The target was a bacterial DUF507 family protein.

Target sequence: MTRAYEEIIDFIAAGTTPKRVIAFQPSEEVKARVADLIHREKTNGLSSEESSELNQYLQLEHLMRLAKARARAHLADEQLH

Starting antibody Fv, with heavy (H:) and light (L:) chains each numbered sequentially: VH: QVQLQESGPGLVKPSETLSLTCTVSGFSVSTDWLHWVRQAPGKGLEWLGVIMFGGLTDYNTPFTSRLTISVDTSKNQFSLKLSSVTAADTAVYYCARTFLGALAHWGQGTLVTVSS VL: EIVLTQSPDFQSVTPKEKVTITCRASQSVSSYLHWYQQKPDQSPKLLIKHASFLQSGIPSRFSGSGSGTDFTLTINSLEAEDAATYYCQQNFGLPQTFGQGTKLEIK

Computed backbone of the complex, before any changes:
């Protein structure tokens, strides 16, 4: 399995539109991986590699939330044309 | 052992530019989200802005025209510049790092007083 | 801007008692709500992240709950060292914001 944040990177790298940004959701595989990392952080702790993976995912997921807000603004502006 | 340390002048004259540097160790300034937060004496915490991945910035609305956050990758530092300061900008300034989704690492803070 | 309103602003508390602090957001922040402790002349310290996840190294007497707009920080058996100001913070939307703070003092 690829690292949890790689789907977000691939989505950005392929090019995108405001509608595609708003619709983006992580795959069920990524959701399960992230849930597993979060659970292990609470119980056994994470390796340095696992902490880095979770940290990078959470930062990119946060960036995607901001991008969705901006994409909604773009779509609202486009509907005036 | 992640560490952040603020540095810079403790006294700044009105209308001048407040300039602070945060020196970090245990991680690279180019890989993480790094924040400036301030606290006026006796008041609460105020988020100023963030630099993401060493290049993308977002500033709190009141500061968009006055605030610049930048990084110096070679020194592993990031900086704050706040122009046209007044007494209302007197505060303790903290640098902080997002880790695992929240502000997990903070500098000790540095008091900056704006006074003639 | 998402306004976070804490309650109470101030509370004088007895050791070993249960303390509850609330944070109400002006609009949903999902679970992107975090709690910090600040003692006088110290930097803030992360206690709880994502509403309910205890930060590493924080005593288990601290817990958090809630989602959406209503959040609670609980100290289940207060110790003298817990006298501090507590802040909630959201990073769901822009700008990121803090609550106004809740000061706890020991009776």
């Amino acid at each position: 399995m690829t690292r949890a944040y790689e789907e977000i990177i691939d989505f950005i790298a392929a090019g995108t539109t405001p509608k595609r940004v708003i619709a983006f959701q992580p795959s069920e595989e990524v959701k399960a991986r992230v849930a597993d990392l979060i659970h292990r952080e609470k119980t056994n702790g994470l390796s340095s590699e696992e902490s880095s993976e979770l940290n990078q995912y959470l930062q990119l997921e946060h960036l995607m939330r901001l991008a969705k807000a901006r994409a909604r603004a773009h779509l609202a502006d486009e509907q005036l044309h | 052992q992640v560490q952040l340390q603020e540095s810079g002048p403790g006294l700044v004259k009105p209308s001048e530019t407040l300039s602070l540097t945060c020196t970090v160790s245990g991680f690279s300034v180019s890989t993480d989200w790094l924040h400036w937060v301030r606290q006026a004496p006796g008041k609460g915490l105020e988020w100023l802005g963030v630099i993401m991945f060493g290049g993308l910035t977002d500033y709190n609305t009141p500061f968009t025209s006055r605030l610049t956050i930048s990084v110096d990758t070679s020194k592993n530092q990031f900086s704050l510049k706040l122009s046209s300061v007044t007494a209302a900008d007197t505060a303790v300034y903290y640098c902080a790092r997002t880790f695992l989704g929240a502000l997990a690492h903070w500098g000790q803070g540095t008091l900056v007083t704006v006074s003639s | 801007e998402i306004v976070l309103t804490q309650s109470p602003d101030f509370q004088s508390v007895t050791p070993k008692e249960k303390v509850t602090i609330t944070c109400r957001a002006s609009q949903s922040v999902s679970s992107y709500l975090h709690w910090y402790q600040q003692k006088p002349d110290q930097s803030p310290k992360l206690l709880i992240k994502h509403a309910s996840f205890l930060q590493s190294g924080i005593p288990s007497r601290f817990s958090g709950s809630g989602s959406g707009t209503d959040f609670t920080l609980t100290i289940n058996s207060l110790e003298a060292e817990d006298a501090a100001t507590y802040y909630c913070q959201q990073n769901f939307g822009l700008p990121q914001t803090f609550g106004q703070g809740t000061k706890l003092e020991i009776k």

All structures and outcomes came from a prediction model and its scoring of the interface, not from measurement.

The first candidate carried H:T98L in CDR-H3, where the threonine only grazed the target's Asn55 and Gln59. It outperformed the starting sequence in silico by a wide margin and became the parent sequence. The leucine brushed the same residues and His62, while H:Trp33 gained packing against target Leu66 and L:Phe53 against target Glu41. Since its own contacts stayed light, the larger hydrophobic side chain may have helped by settling the surrounding loops.

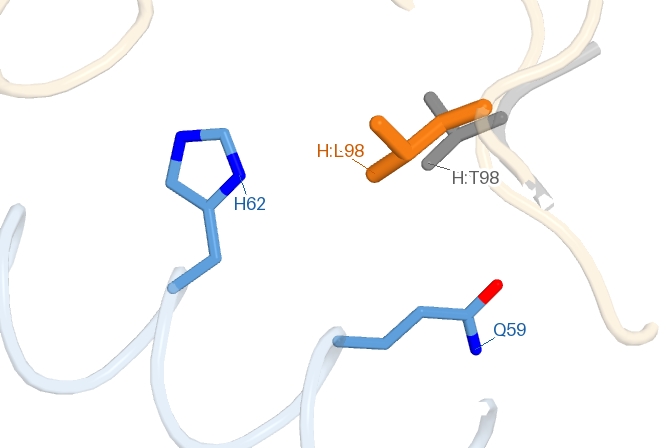
H:T98L is shown with the old side chain in gray, the new one in orange, and target Gln59 and His62 in blue. These views use one predicted model apiece and draw its polar contacts as dashes; a bond that most other predictions lack is treated as absent in the text.

In CDR-L1, L:Y32D replaced a tyrosine that hydrogen-bonded to target Glu61 and lay against Arg65. This substitution was expected to reduce affinity and was not kept. The aspartate formed a salt bridge with Arg65, and H:Trp33 gained a backbone hydrogen bond to target Gln59. Apparently, neither made up for the ring's packing and its bond to Glu61.

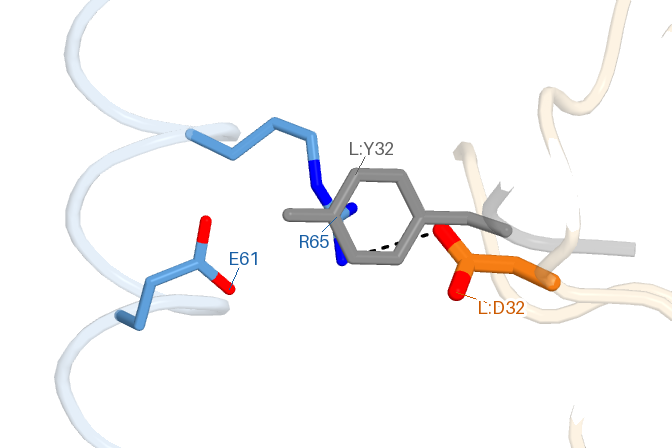
L:Y32D is shown beside target Glu61 and Arg65.

H:W33Q changed the CDR-H1 tryptophan that rested across Gln59, His62, Leu63 and Leu66 of the target. The candidate was far inferior by the score and was discarded. The model could not place it reliably, so no new contacts could be read. A flexible, polar glutamine probably could not cover the stretch of helix that the broad indole ring had spanned.

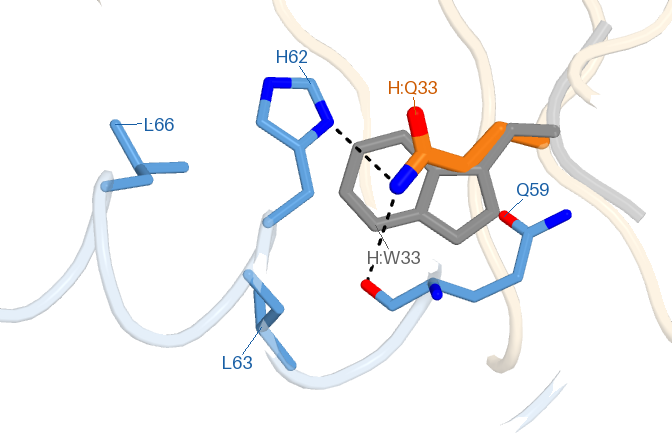
H:W33Q appears with target Gln59, His62, Leu63 and Leu66.

With L:Y32A, alanine took the place of the tyrosine that engaged target Glu61 and Arg65. It underperformed in silico, and the tyrosine stayed. Alanine made no lasting contact with the target, and although L:Phe92 gained a backbone hydrogen bond to Arg65, H:Trp33 lost its packing on Leu66. Together with the aspartate result, this suggested that the position needed the reach and flat surface of tyrosine.

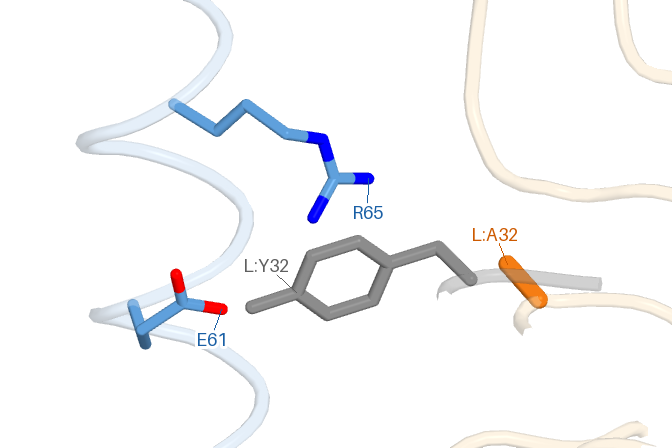
Target Glu61 and Arg65 are drawn next to L:Y32A.

The substitution H:W33Y exchanged one aromatic residue for another at the position covering target Gln59, His62, Leu63 and Leu66. Predicted affinity fell, so the parent sequence was retained. Tyrosine packed against Gln59 and His62 and hydrogen-bonded to both, to Gln59 through that residue's backbone, but it no longer covered the two leucines. L:Phe92 also gained a backbone hydrogen bond to target Arg65, while L:Asn91 lost its packing on His62. The added polar contacts seemed a poor trade for hydrophobic coverage.

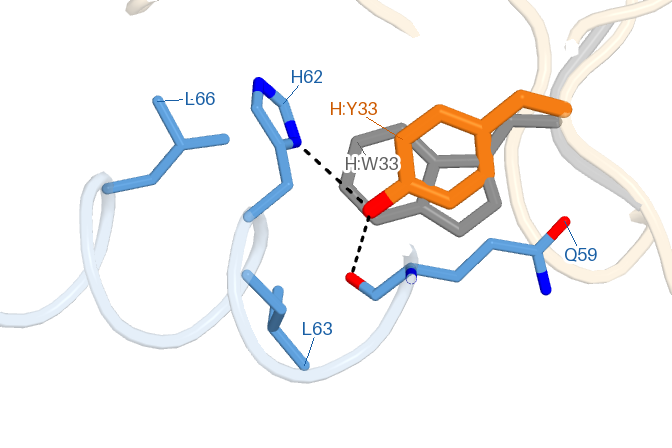
H:W33Y is pictured with target Gln59, His62, Leu63 and Leu66.

In CDR-H3, H:L100V altered a leucine that sat against target Leu54 and Asn55 and made a backbone hydrogen bond to Asn55. The candidate underperformed heavily in silico and was dropped. Valine kept all of these contacts, but elsewhere H:Trp33 lost its packing on target Leu66, as did L:Phe53 on Glu41, while backbone hydrogen bonds to Gln59 and Arg65 appeared. The shorter, beta-branched side chain may have shifted how the antibody sat, though the contacts did not explain so large a loss.

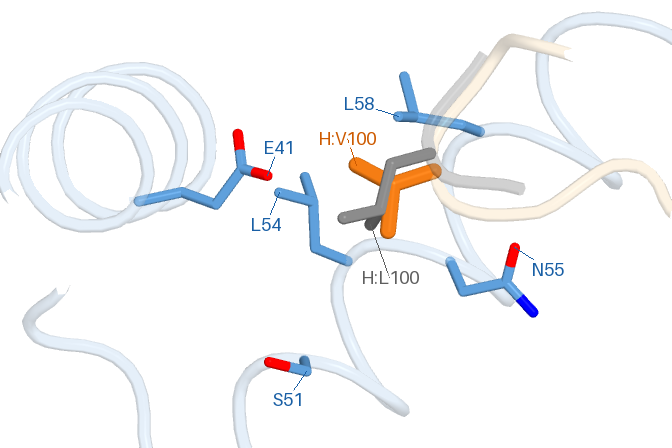
H:L100V is shown among target Glu41, Ser51, Leu54, Asn55 and Leu58.

One residue further along, H:G101Y put a ring on a glycine that had only skimmed target Leu58. This was inferior by the score, and glycine was kept. The tyrosine packed against Leu58, but H:Trp33 lost its hold on target Leu66. The added bulk may have nudged the interface, or the loop may have needed the backbone freedom of glycine.

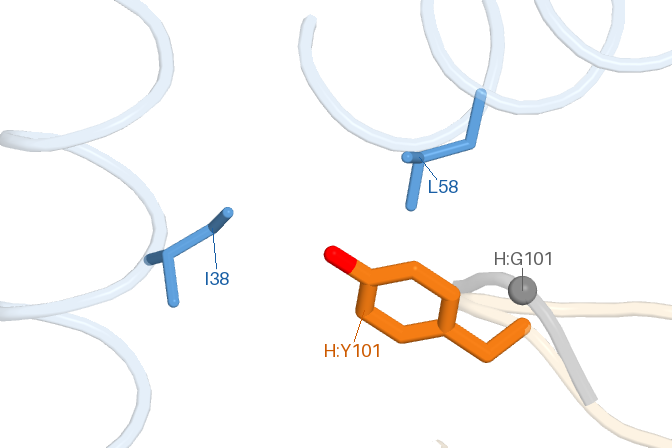
H:G101Y appears alongside target Ile38 and Leu58.

H:D32N removed the charge from a CDR-H1 aspartate in faint contact with target Asn55 and Gln59. The substitution was expected to enhance affinity, and the parent sequence became H:T98L + H:D32N. Asparagine touched the same residues just as lightly, and H:Trp33 lost its packing on target Leu66, so the contacts did not account for the gain. One possibility was that a neutral amide cost less than a carboxylate to shield from water.

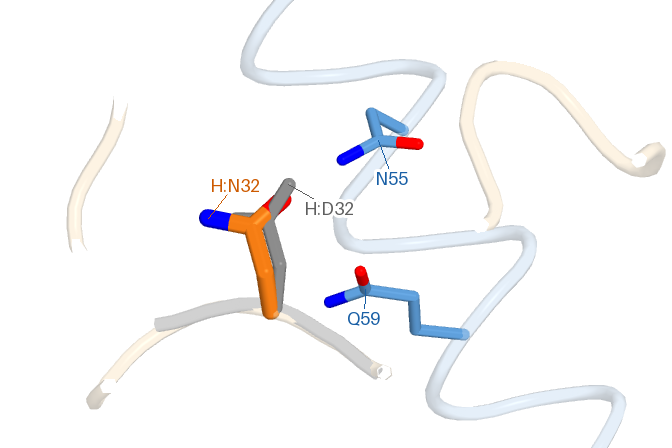
Target Asn55 and Gln59 are drawn with H:D32N.

In CDR-L2, L:F53S replaced a phenylalanine that leaned on the target's Ile38, Glu41 and Lys42. The candidate was about level with the parent sequence by the score and was not adopted. Serine hydrogen-bonded to Lys42, and H:Leu100 picked up packing against Glu41. On this largely charged patch, those contacts plausibly offset the loss of the ring.

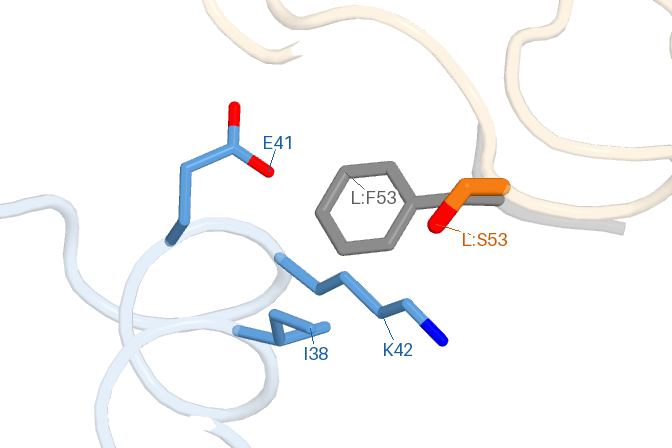
L:F53S is shown with target Ile38, Glu41 and Lys42.

L:N91D introduced a negative charge in CDR-L3, where asparagine packed against target His62 and made backbone hydrogen bonds to His62 and Arg65. Expected affinity was essentially unchanged, and the parent sequence stood. Aspartate preserved those contacts and added a salt bridge to Arg65, while L:Tyr32 lost a hydrogen bond to that same arginine. One polar partner seemed simply to have displaced another.

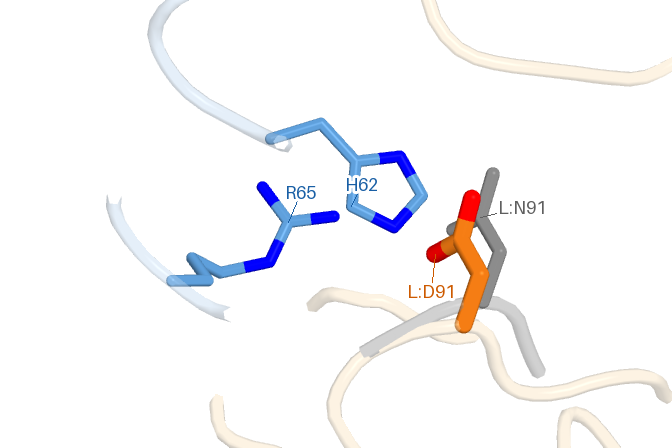
L:N91D is pictured beside target His62 and Arg65.

The next candidate, H:F99N, changed a CDR-H3 phenylalanine that lay against target Asn55. It underperformed in silico and was set aside. The asparagine barely reached Asn55, which suggested that even this polar target residue was better served by a broad packing surface than by a small amide.

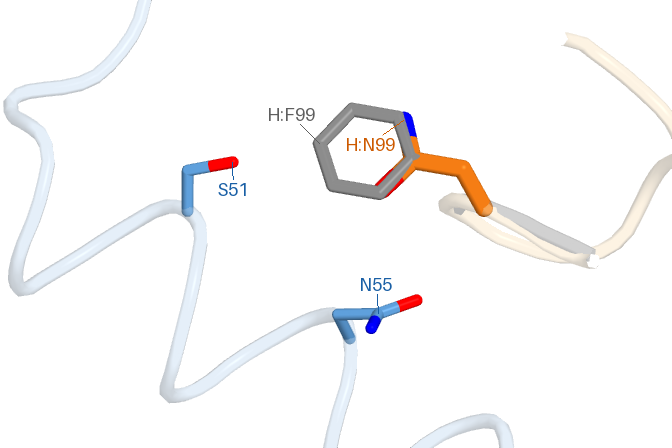
H:F99N appears with target Ser51 and Asn55.

L:L94I swapped a CDR-L3 leucine, which rested on target Leu66, for its isomer. The two performed comparably in silico, leaving the parent sequence as it was. Isoleucine also packed against Leu66, so the position of the side-chain branch apparently mattered little here.

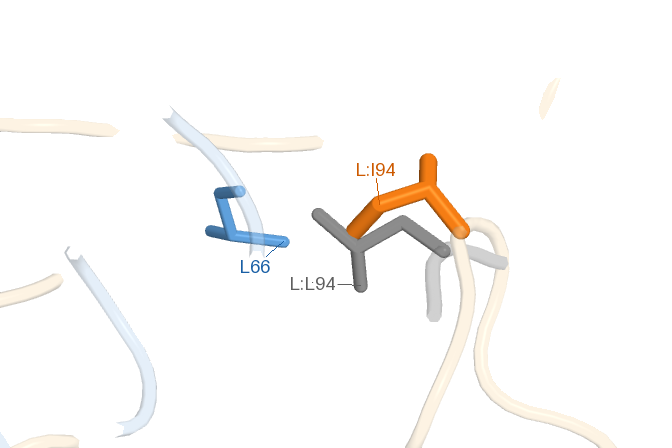
Target Leu66 is drawn beside L:L94I.

At the neighboring position, L:G93Q gave a side chain to a glycine that only brushed target Leu66. No appreciable change in affinity was predicted, and the substitution was not carried forward. Glutamine's contact with Leu66 was equally slight, probably because most of it lay outside the interface.

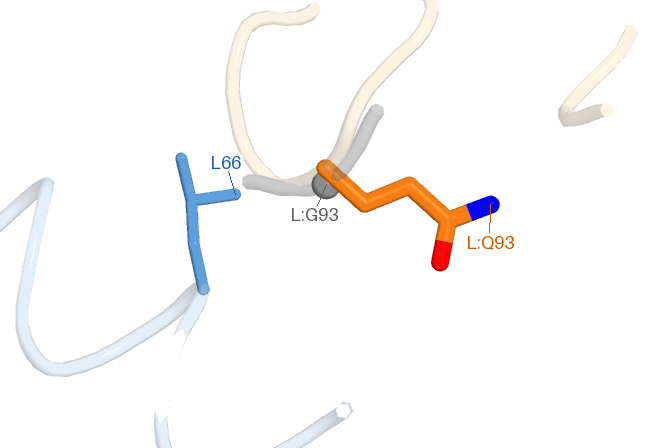
L:G93Q is shown near target Leu66.

H:L100Y placed an aromatic ring where leucine packed against target Leu54 and Asn55 and made a backbone hydrogen bond to the latter. It was expected to reduce affinity sharply and was rejected. Tyrosine retained those contacts, added packing on target Glu41, Ser51 and Leu58, and hydrogen-bonded to Ser51, while L:Phe53 lost its packing on Glu41. Since the smaller valine had also fared poorly, the site seemed to reward the shape of leucine over sheer extent of contact.

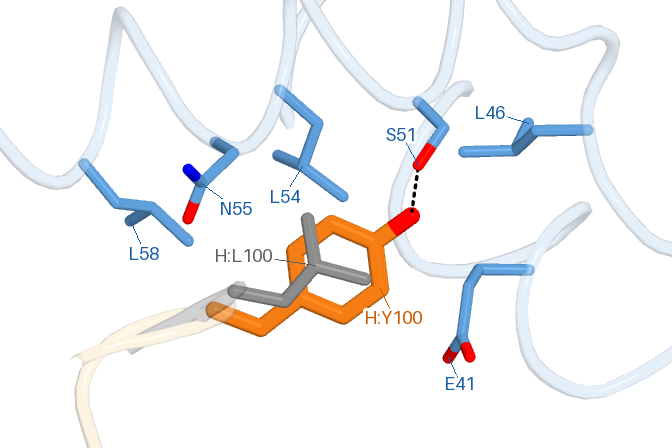
H:L100Y is pictured among target Glu41, Leu46, Ser51, Leu54, Asn55 and Leu58.

With H:W33N, asparagine replaced the tryptophan, which in the current parent sequence covered target Gln59, His62 and Leu63. The candidate fell far behind in silico and was not kept. As with glutamine, the model gave no trustworthy arrangement. The substitutions here pointed to a need for a large aromatic face, which tyrosine partly supplied and the amides did not.

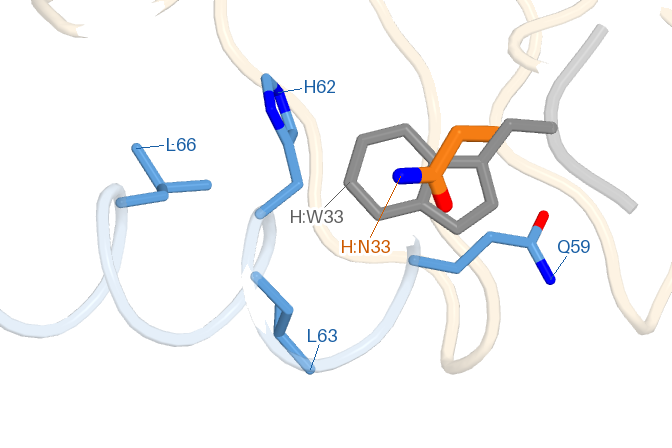
Target Gln59, His62, Leu63 and Leu66 are drawn with H:W33N.

L:G93L put a hydrophobic side chain on the CDR-L3 glycine that grazed target Leu66. By the score it was roughly equivalent to the parent sequence, which was retained. Leucine made only glancing contact with target Leu66 and Ala69. Like glutamine, it was probably too peripheral to matter.

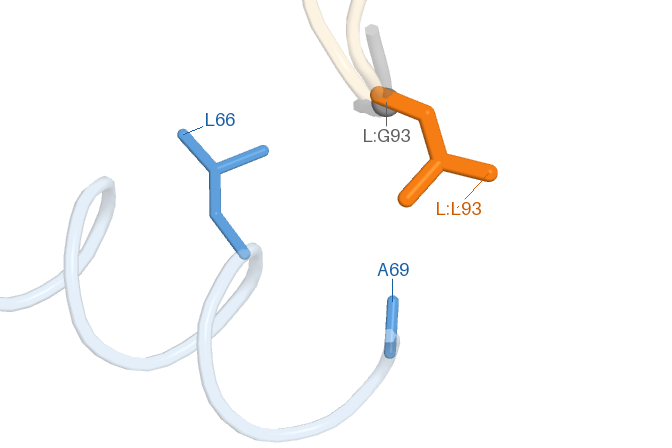
L:G93L appears beside target Leu66 and Ala69.

In L:L94S, a small polar residue replaced the leucine packed against target Leu66. This candidate was superior by the score, and the substitution joined the parent sequence. Serine itself hardly touched Leu66, but H:Met52 now packed against that residue, and L:Tyr32 gained packing on target Glu61. The smaller side chain may have allowed a closer approach that neither leucine nor isoleucine left room for.

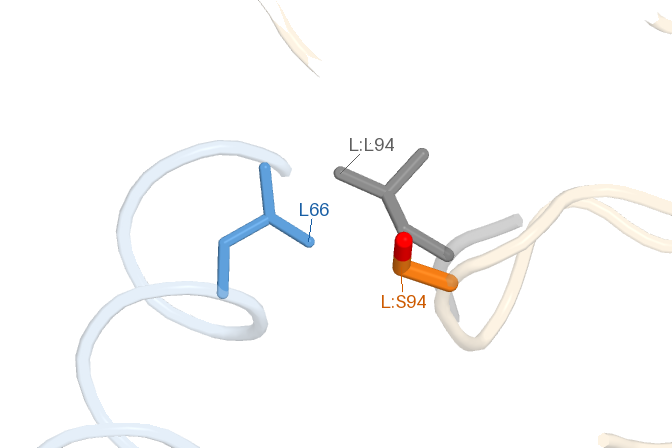
L:L94S is shown with target Leu66.

H:L100K brought a positive charge to the position where leucine met target Leu54 and Asn55. The candidate underperformed in silico, and leucine was retained. Lysine kept the packing and backbone hydrogen bond at Asn55 and also lay against target Glu41 and Ser51, forming a salt bridge with the first and a hydrogen bond with the second. However, it gave up Leu54, and L:Phe53 lost its packing on Glu41. The polar contacts may have softened the penalty relative to valine and tyrosine without replacing the fit of leucine.

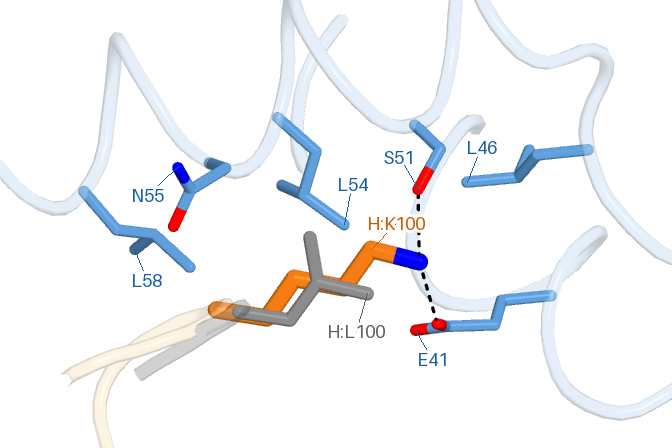
Target Glu41, Leu46, Ser51, Leu54, Asn55 and Leu58 are drawn around H:L100K.

The best design overall was H:T98L + H:D32N + L:L94S, which far outperformed the starting sequence in silico and had a confidently predicted interface.

Final sequence: VH: QVQLQESGPGLVKPSETLSLTCTVSGFSVSTNWLHWVRQAPGKGLEWLGVIMFGGLTDYNTPFTSRLTISVDTSKNQFSLKLSSVTAADTAVYYCARLFLGALAHWGQGTLVTVSS VL: EIVLTQSPDFQSVTPKEKVTITCRASQSVSSYLHWYQQKPDQSPKLLIKHASFLQSGIPSRFSGSGSGTDFTLTINSLEAEDAATYYCQQNFGSPQTFGQGTKLEIK

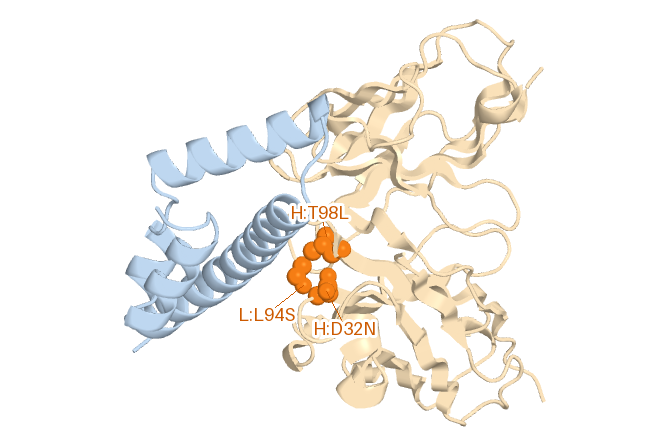
The whole final complex is shown with the target in pale blue, the binder in pale orange, and the side chains from H:T98L + H:D32N + L:L94S as orange spheres.

The predictions favored a binder that closely matched the target's helical surface from Leu54 to Leu66. In the heavy chain, this meant tryptophan at H:33 across target Gln59, His62 and Leu63, leucine at H:100 against Leu54 and Asn55, and phenylalanine at H:99 on Asn55. In the light chain, it meant tyrosine at L:32 to engage target Glu61 and Arg65, supported by backbone hydrogen bonds involving L:91 and L:92. H:Thr31, H:Met52, H:Phe53 and the salt bridge from L:Lys49 to target Glu41 also featured in the modelled interface, but they were never varied.

The computed gains came from residues that touched the target only lightly in the final design: a larger hydrophobic side chain at H:98, a neutral amide at H:32 and a small polar one at L:94. Positions L:53, L:91 and L:93 tolerated the substitutions tried without benefiting. The predictions weighed against shrinking the aromatics at H:33, H:99 or L:32, putting a bulky ring at H:101, or changing the size or charge of H:Leu100, even when the replacement offered a new hydrogen bond or salt bridge.